User: The target is an Amphi-Trp domain-containing protein from Chloroflexota.

Target sequence: MSTKSELNLKGKSVKDQLLAVEEILKSITKTNSVEILTNEELLVKYIPPKAIEMKIKIKFKYKDDVWRITLERE

Starting binder sequence: MRKVFVALAELISLLAEAVLTGKPGEHSEEIKEALEKIKENGSLDESDRSFGRINLDILKDVAEDADEEAKEELIEIIDELYEIINKEKQ

Here is the predicted structure of the unmutated complex.
């Protein structure tokens, strides 16, 4: 059984968004997934190197100036 | 302009899944379509190129652990994207 959560980071500072992502990457397990909403392209550039190294699956979707980033451990 | 970066980001995520699963054939049509979008939609700026190169370096290293047949296919796709990213338009 897996759980899915959504975290809306829009409007937060870049620093706070990066800190939240760091914590998400450390905490994600095989039984949960996290969907992040952001308007900061820096997160889109920051996440893949770390996620790939940690064997975390990434999915990007972009619509209406908002990135939707899904993280799920394989 | 942002369309090209979006296509690049989506392609990176497709390649990452293919590398992690060792099954590039399951995504081959989606990967080819994304490659064509990047080729057709013009130039990437230097920041976008750097993003691509960093991720392709990591993906190529991880692809070394795939089965030999899958590895060859993955590296070929990765090398094709390197060429696209590094090519300057005239």
């Amino acid at each position: 059984m897996s759980t899915k959560s959504e975290l809306n980071l829009k409007g937060k500072s870049v620093k706070d968004q990066l800190l939240a992502v760091e914590e998400i990457l450390k905490s994600i397990t095989k039984t949960n997934s996290v969907e992040i909403l952001t308007n900061e392209e820096l997160l889109v550039k920051y996440i893949p190197p770390k996620a790939i190294e940690m064997k975390i699956k990434i999915k990007f979707k972009y619509k209406d100036d908002v990135w939707r980033i899904t993280l799920e451990r394989e | 302009m942002r369309k090209v970066f979006v296509a690049l980001a989506e392609l990176i995520s497709l390649l990452a899944e293919a590398v992690l699963t060792g099954k590039p054939g399951e995504h081959s049509e989606e990967i080819k379509e994304a490659l064509e979008k990047i080729k057709e939609n013009g130039s990437l700026d230097e920041s976008d190129r750097s993003f691509g190169r960093i991720n392709l370096d990591i993906l190529k290293d991880v692809a070394e652990d795939a089965d030999e047949e899958a590895k060859e296919e993955l590296i070929e796709i990765i090398d094709e994207l390197y060429e696209i990213i590094n090519k300057e338009k005239q």

Model: All the structures and changes in binding described here are predicted, not measured.

User: How does the binder substitution pair R2K/I12V affect the thermodynamic favourability of binding?

Model: It is predicted to stay about the same, so the parent sequence is kept. In a binder loop, R2 only grazes target E41, whereas K2 forms a salt bridge with it and rests against target Y62. On helix 1, isoleucine and valine at position 12 both just brush target P48. The added contacts bring no evident net benefit.

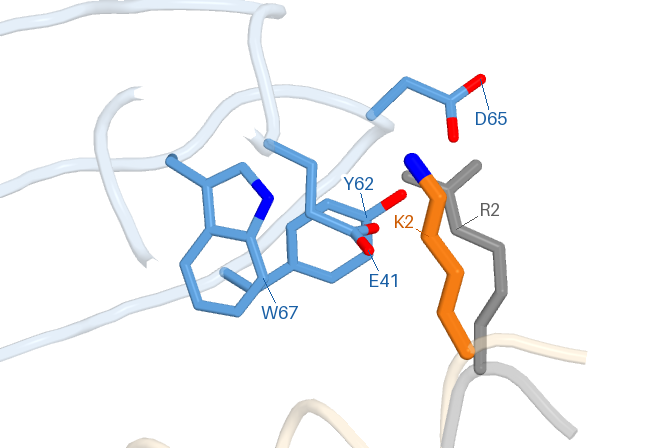
R2K is shown near target E41, Y62, D65 and W67, with the old side chain gray, the new one orange and target residues blue. Only one of the repeated predictions is pictured each time, with dashes for its possible hydrogen bonds; the description keeps to bonds found in a majority of the models.

User: Would the R2H/V6I variant be preferred over the parent sequence for engaging the target?

Model: No, neither is predicted to bind better, and the parent stays. Binder H2 hydrogen-bonds to target E41. On helix 1, I6 lies against target Y62 and W67 just as valine does, suggesting that this aromatic patch has room for a little more aliphatic bulk.

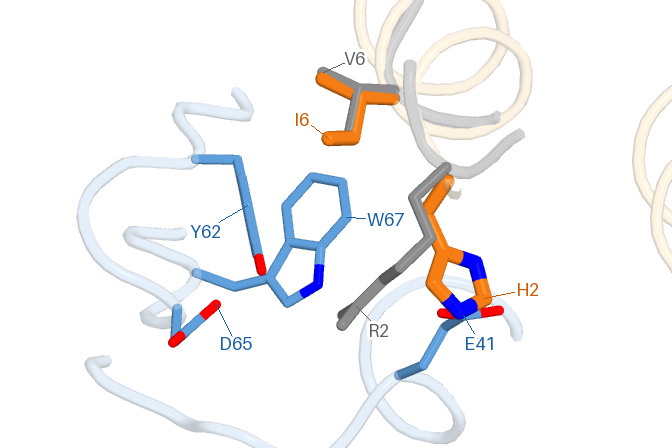
R2H/V6I is shown with target E41, Y62, D65 and W67.

User: Identify the impact of A16F/S47D on binding strength.

Model: Predicted binding strength falls sharply, and the pair is dropped. In the parent, A16 on helix 1 sits against target I52, and S47 on helix 3 hydrogen-bonds to target K45. The variant cannot be placed reliably on the target. Phenylalanine may be too large for alanine's space, though S47D could also contribute.

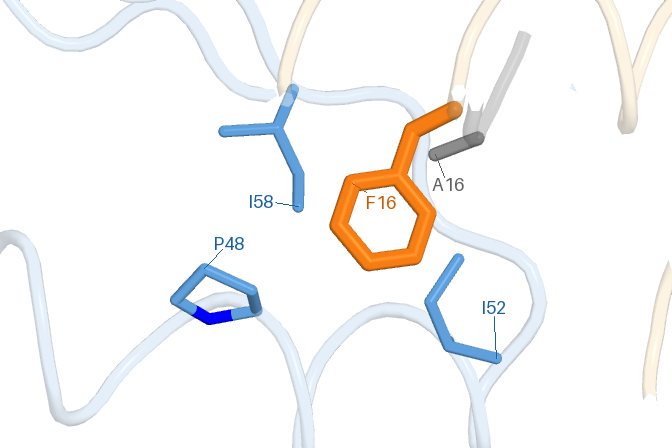
A16F is shown with target P48, I52 and I58.

User: Weaker or stronger: the binder with R2N/V6Y?

Model: Weaker, by prediction, so the parent stands. Binder N2 has no lasting contact with the target. Y6 keeps valine's partners, target Y62 and W67, and adds K61, while binder M1 reaches target Y62. These contacts do not readily explain the decline.

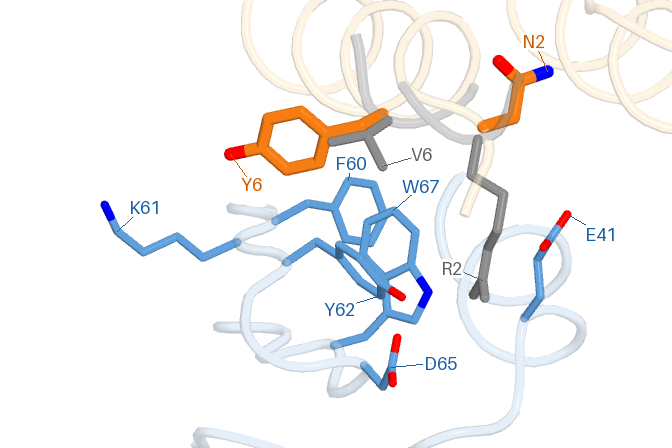
R2N/V6Y is shown with target E41, K61, Y62 and W67.

User: D48W/F51Q: good idea or bad idea for binding?

Model: Bad idea; modelled binding drops, and the pair is left behind. On helix 3, D48 forms a salt bridge with target K45 but sits near the like-charged E41. W48 instead hydrogen-bonds to target E41 and lies across E41, V44 and K45, which binder F5 no longer touches. Binder F51 leans on target K45 and P48, while Q51 stays against K45 and hydrogen-bonds to its backbone but loses P48. Tryptophan may be displacing F5, although the lost salt bridge or F51 ring could matter too.

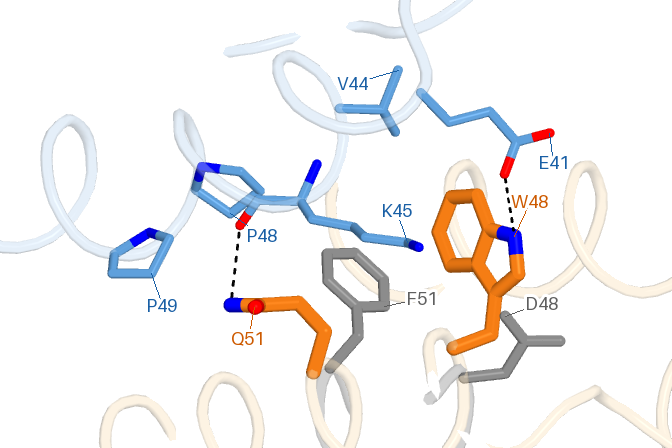
D48W/F51Q is shown with target E41, V44, K45, P48 and P49.

User: What does S13W/L20I do to the favourability of binding?

Model: It is computed to go down steeply, so the parent is retained. On helix 1 of the parent, S13 meets target F60 and L20 meets target K55. No trustworthy bound structure emerges for the variant. Crowding by tryptophan seems the likelier cause, since L20I changes shape without adding bulk.

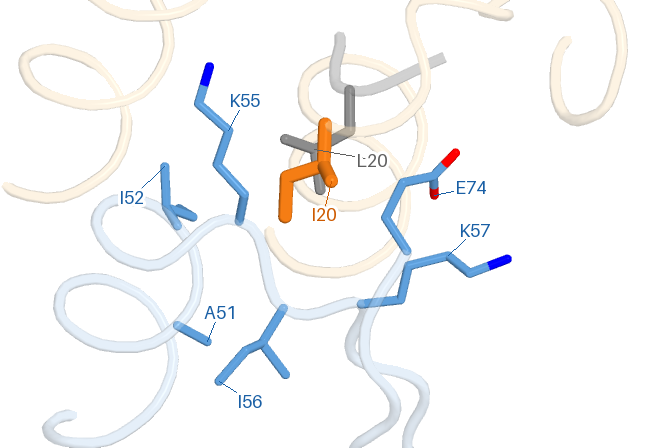
L20I is shown with target I52, K55, I56, K57 and E74.

User: Would F5V/S47E be preferred over the parent sequence?

Model: No, the parent is expected to bind better and is kept. F5 on helix 1 spans target E41, V44, K45 and W67, but V5 only skims E41. Binder E47 turns serine's hydrogen bond with target K45 into a salt bridge, and binder M1 settles against target E41, Y62 and W67. Plausibly these gains cannot make up for valine's short reach.

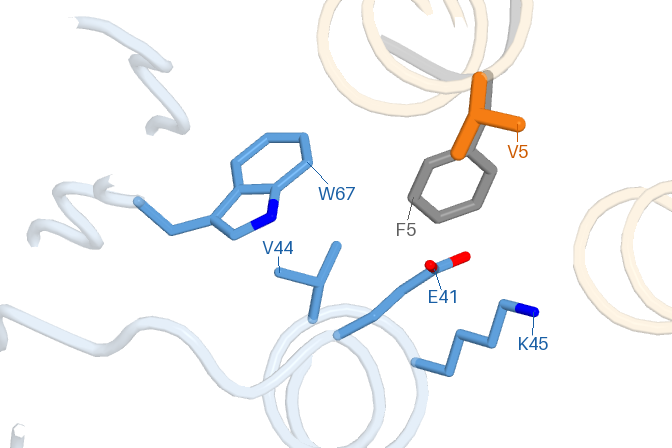
F5V is shown with target E41, V44, K45 and W67.

User: What is the impact of F5Y/A9L on binding strength?

Model: It decreases greatly in the prediction, and neither substitution is kept. Parent residues F5 and A9, a turn apart on helix 1, both touch target W67, and A9 also touches target F60. The variant has no dependable binding geometry. Leucine may crowd those rings, or tyrosine's hydroxyl may be hard to accommodate.

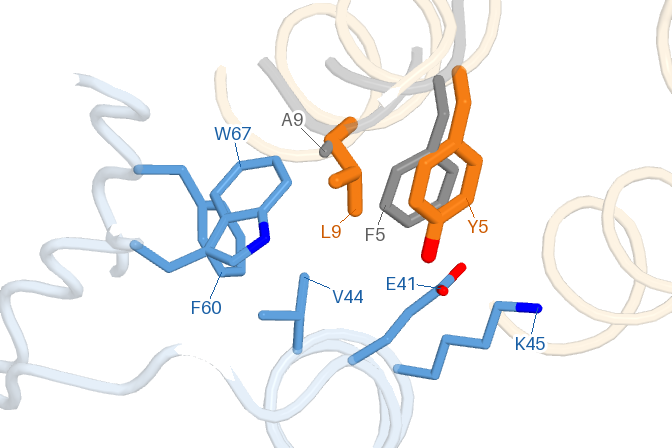
F5Y/A9L is shown with target E41, V44, K45, F60 and W67.

User: Is binding weaker or stronger with L20I/D45S?

Model: Stronger, as modelled, and this becomes the parent sequence. Where binder L20 contacts target K55, I20 also reaches K57 and E74. Binder loop position 45 has no persistent target contact before or after. Isoleucine's branching may fit the aliphatic stems of those charged residues better, though an indirect effect of D45S is possible. The result also points to S13W as the problem in S13W/L20I.

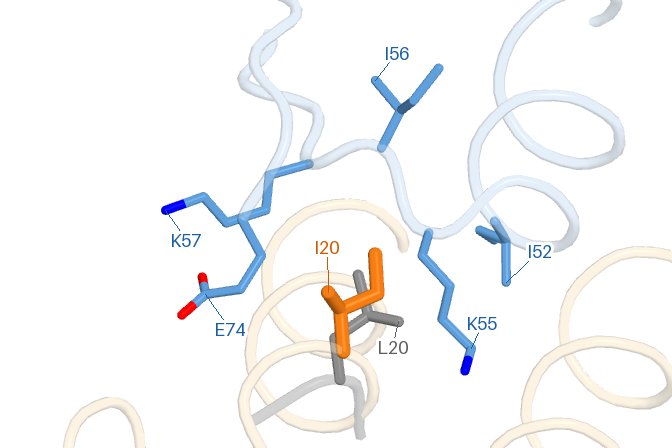
L20I is shown with target I52, K55, I56, K57 and E74.

User: N55T/I58P: good or bad for binding?

Model: Neither, really. Predicted binding holds steady, and the parent is unchanged. On helix 3, T55 touches target P48 as well as asparagine's partner, P49. Binder P58 keeps isoleucine's contacts with target P49 and I52 and adds E53. Proline tends to strain a helix, which might offset any gain.

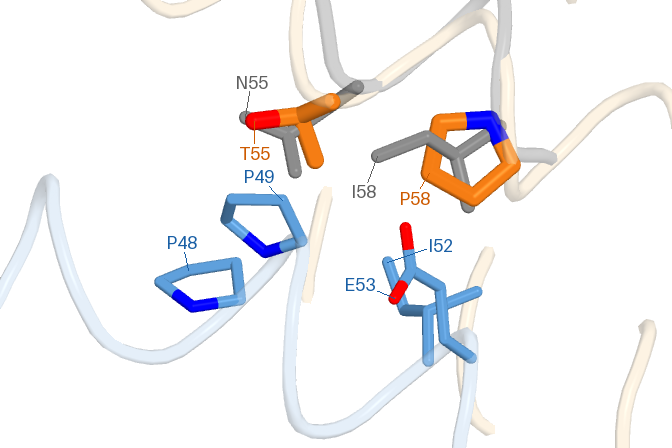
N55T/I58P is shown with target P48, P49, I52 and E53.

User: How is the favourability of binding affected by S13A/N55T?

Model: It is predicted to go up, and both substitutions join the parent sequence. Binder A13 lies against target I58 and F60, as serine does. Binder T55 trades asparagine's contact with target P49 for glancing ones with P48, P49 and I52. Elsewhere, binder I12 closes on target P48, and binder I58 on target E53. Alanine is nonpolar and favours helices, so it plausibly suits this hydrophobic spot, but its effect is not separated from that of N55T.

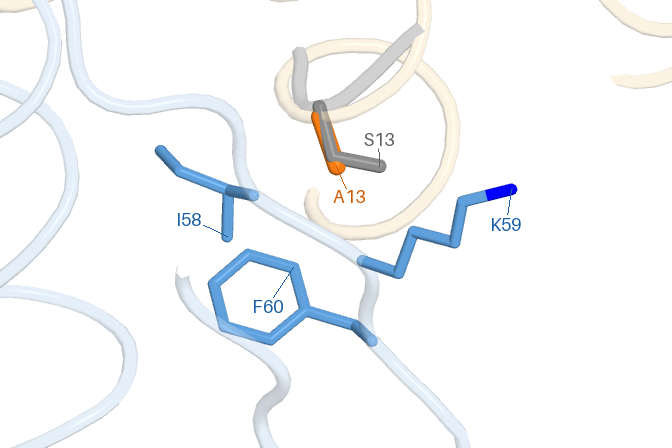
S13A is shown with target I58, K59 and F60.

User: Would A13W/T21R engage the target better than the parent sequence?

Model: No, the parent is predicted to bind far better and remains in place. On helix 1, A13 nestles against target I58 and F60, while T21 lightly touches target K57 and E74. The variant yields no credible complex. Both variants with tryptophan at position 13 fare this way, suggesting that space there is tight, although each carries another substitution.

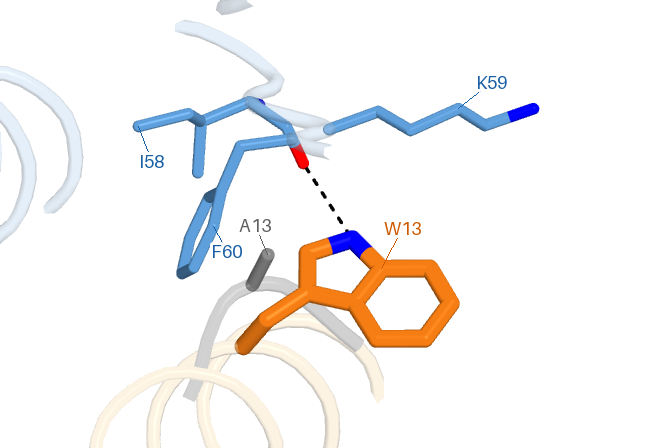
A13W is shown with target I58, K59 and F60.

User: Identify the effect of L56I/I58A on binding strength.

Model: Computed binding strength increases, making this the parent sequence. Both positions are on helix 3, where neither L56 nor I56 steadily engages the target. Binder A58 retains isoleucine's contacts with target P49, I52 and E53. Binder D65 gains a salt bridge with target K55, and binder D61 comes against target E53 despite their like charges. The smaller alanine may let the helix settle closer, though L56I could help from within the binder.

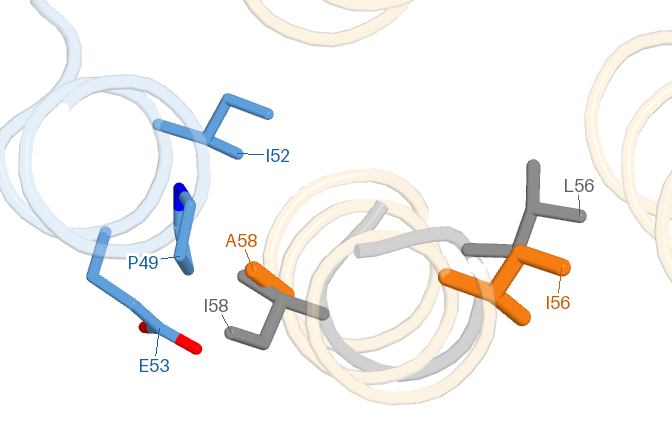
L56I/I58A is shown with target P49, I52 and E53.

User: Weaker or stronger with S50I/A66L?

Model: Neither, according to the prediction, so the parent carries on. Binder position 50 on helix 3 and position 66 in a loop make no sustained target contact in either form. The added hydrophobic surface apparently finds no partner on the target.

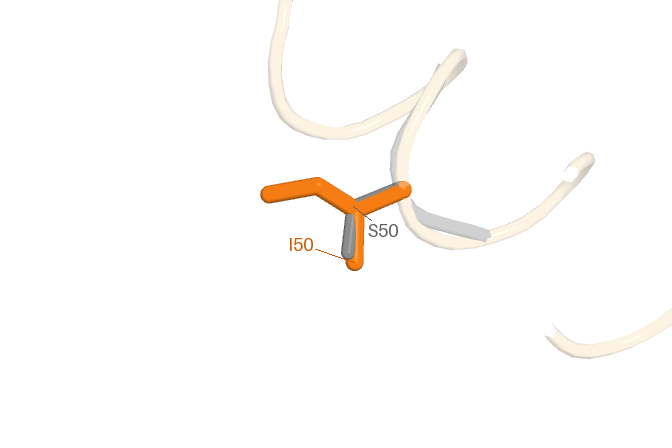
S50I is shown, with no target residue close enough to be drawn.

User: F5L/V6I: good idea or bad?

Model: Neither; expected affinity is about level, and the pair is not adopted. Binder L5 keeps phenylalanine's contacts with target E41, K45 and W67 but loses V44, while I6 keeps valine's with target Y62 and W67. Set beside F5V/S47E, this suggests that position 5 needs hydrophobic reach more than an aromatic ring.

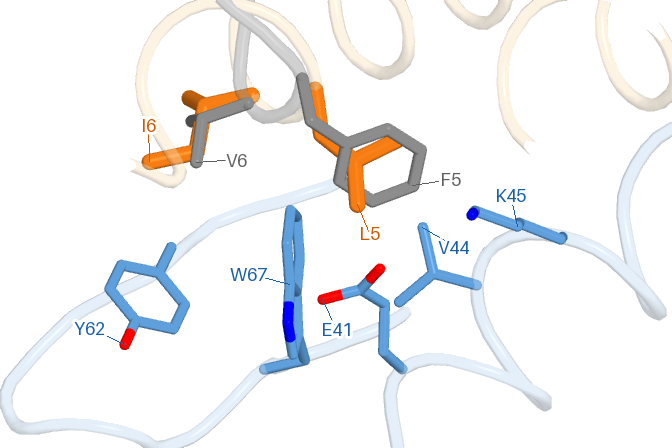
F5L/V6I is shown with target E41, V44, K45, Y62 and W67.

User: How does V6I/L59V affect the thermodynamic favourability of binding?

Model: It is predicted to go down by a large margin, so the parent is kept. Binder I6 still meets target Y62 and W67, and V59 on helix 3 meets target I52, as leucine does. Binder T55 firms up against target P48, but binder I12 loses P48, A58 loses target E53, and D61's charge moves away from E53. Since V6I is tolerated in other pairs, L59V is the likelier cause, perhaps because a shorter, branched side chain shifts how the helices sit.

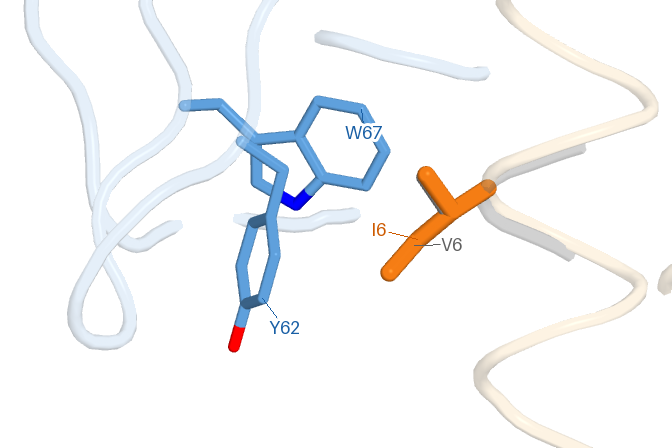
V6I is shown with target Y62 and W67.

User: Which design is best overall?

Model: The one carrying S13A/L20I/D45S/N55T/L56I/I58A, which is predicted to bind far better than the starting binder, with a confidently modelled interface.

Final sequence: MRKVFVALAELIALLAEAVITGKPGEHSEEIKEALEKIKENGSLSESDRSFGRITIDALKDVAEDADEEAKEELIEIIDELYEIINKEKQ

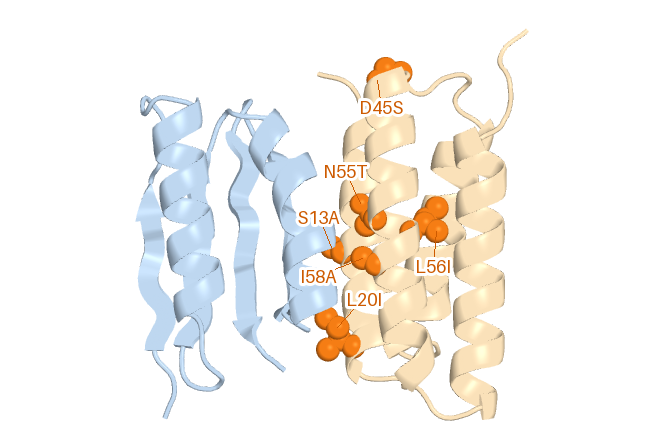
The whole final complex is shown with the target pale blue, the binder pale orange and side chains that differ from the start as orange spheres.

User: What does this target want from a binder?

Model: The predictions favour a largely nonpolar face built from binder helices 1 and 3. On helix 1, that means phenylalanine or leucine at 5, reaching target E41, K45 and W67, and valine or isoleucine at 6, against target Y62 and W67. Alanines at 9, 13 and 16 suit the hydrophobic strip of target W67, F60, I58 and I52, and isoleucine at 20 fits beside target K55, I56, K57 and E74.

On helix 3, the favoured design covers target P48, P49 and I52 with F51, I54, a small A58, L59 and V62. Polar contacts line the edges: binder R2 pairs with target E41, binder S47 and D48 with target K45, and binder D65 with target K55.

The predictions argue against bulk at binder positions 9, 13 and 16, valine at 5 or 59, tyrosine at 6, and D48W/F51Q, though blame on any single position is inferred from paired substitutions. They appear to favour side chains sized to the available space over simply adding contacts.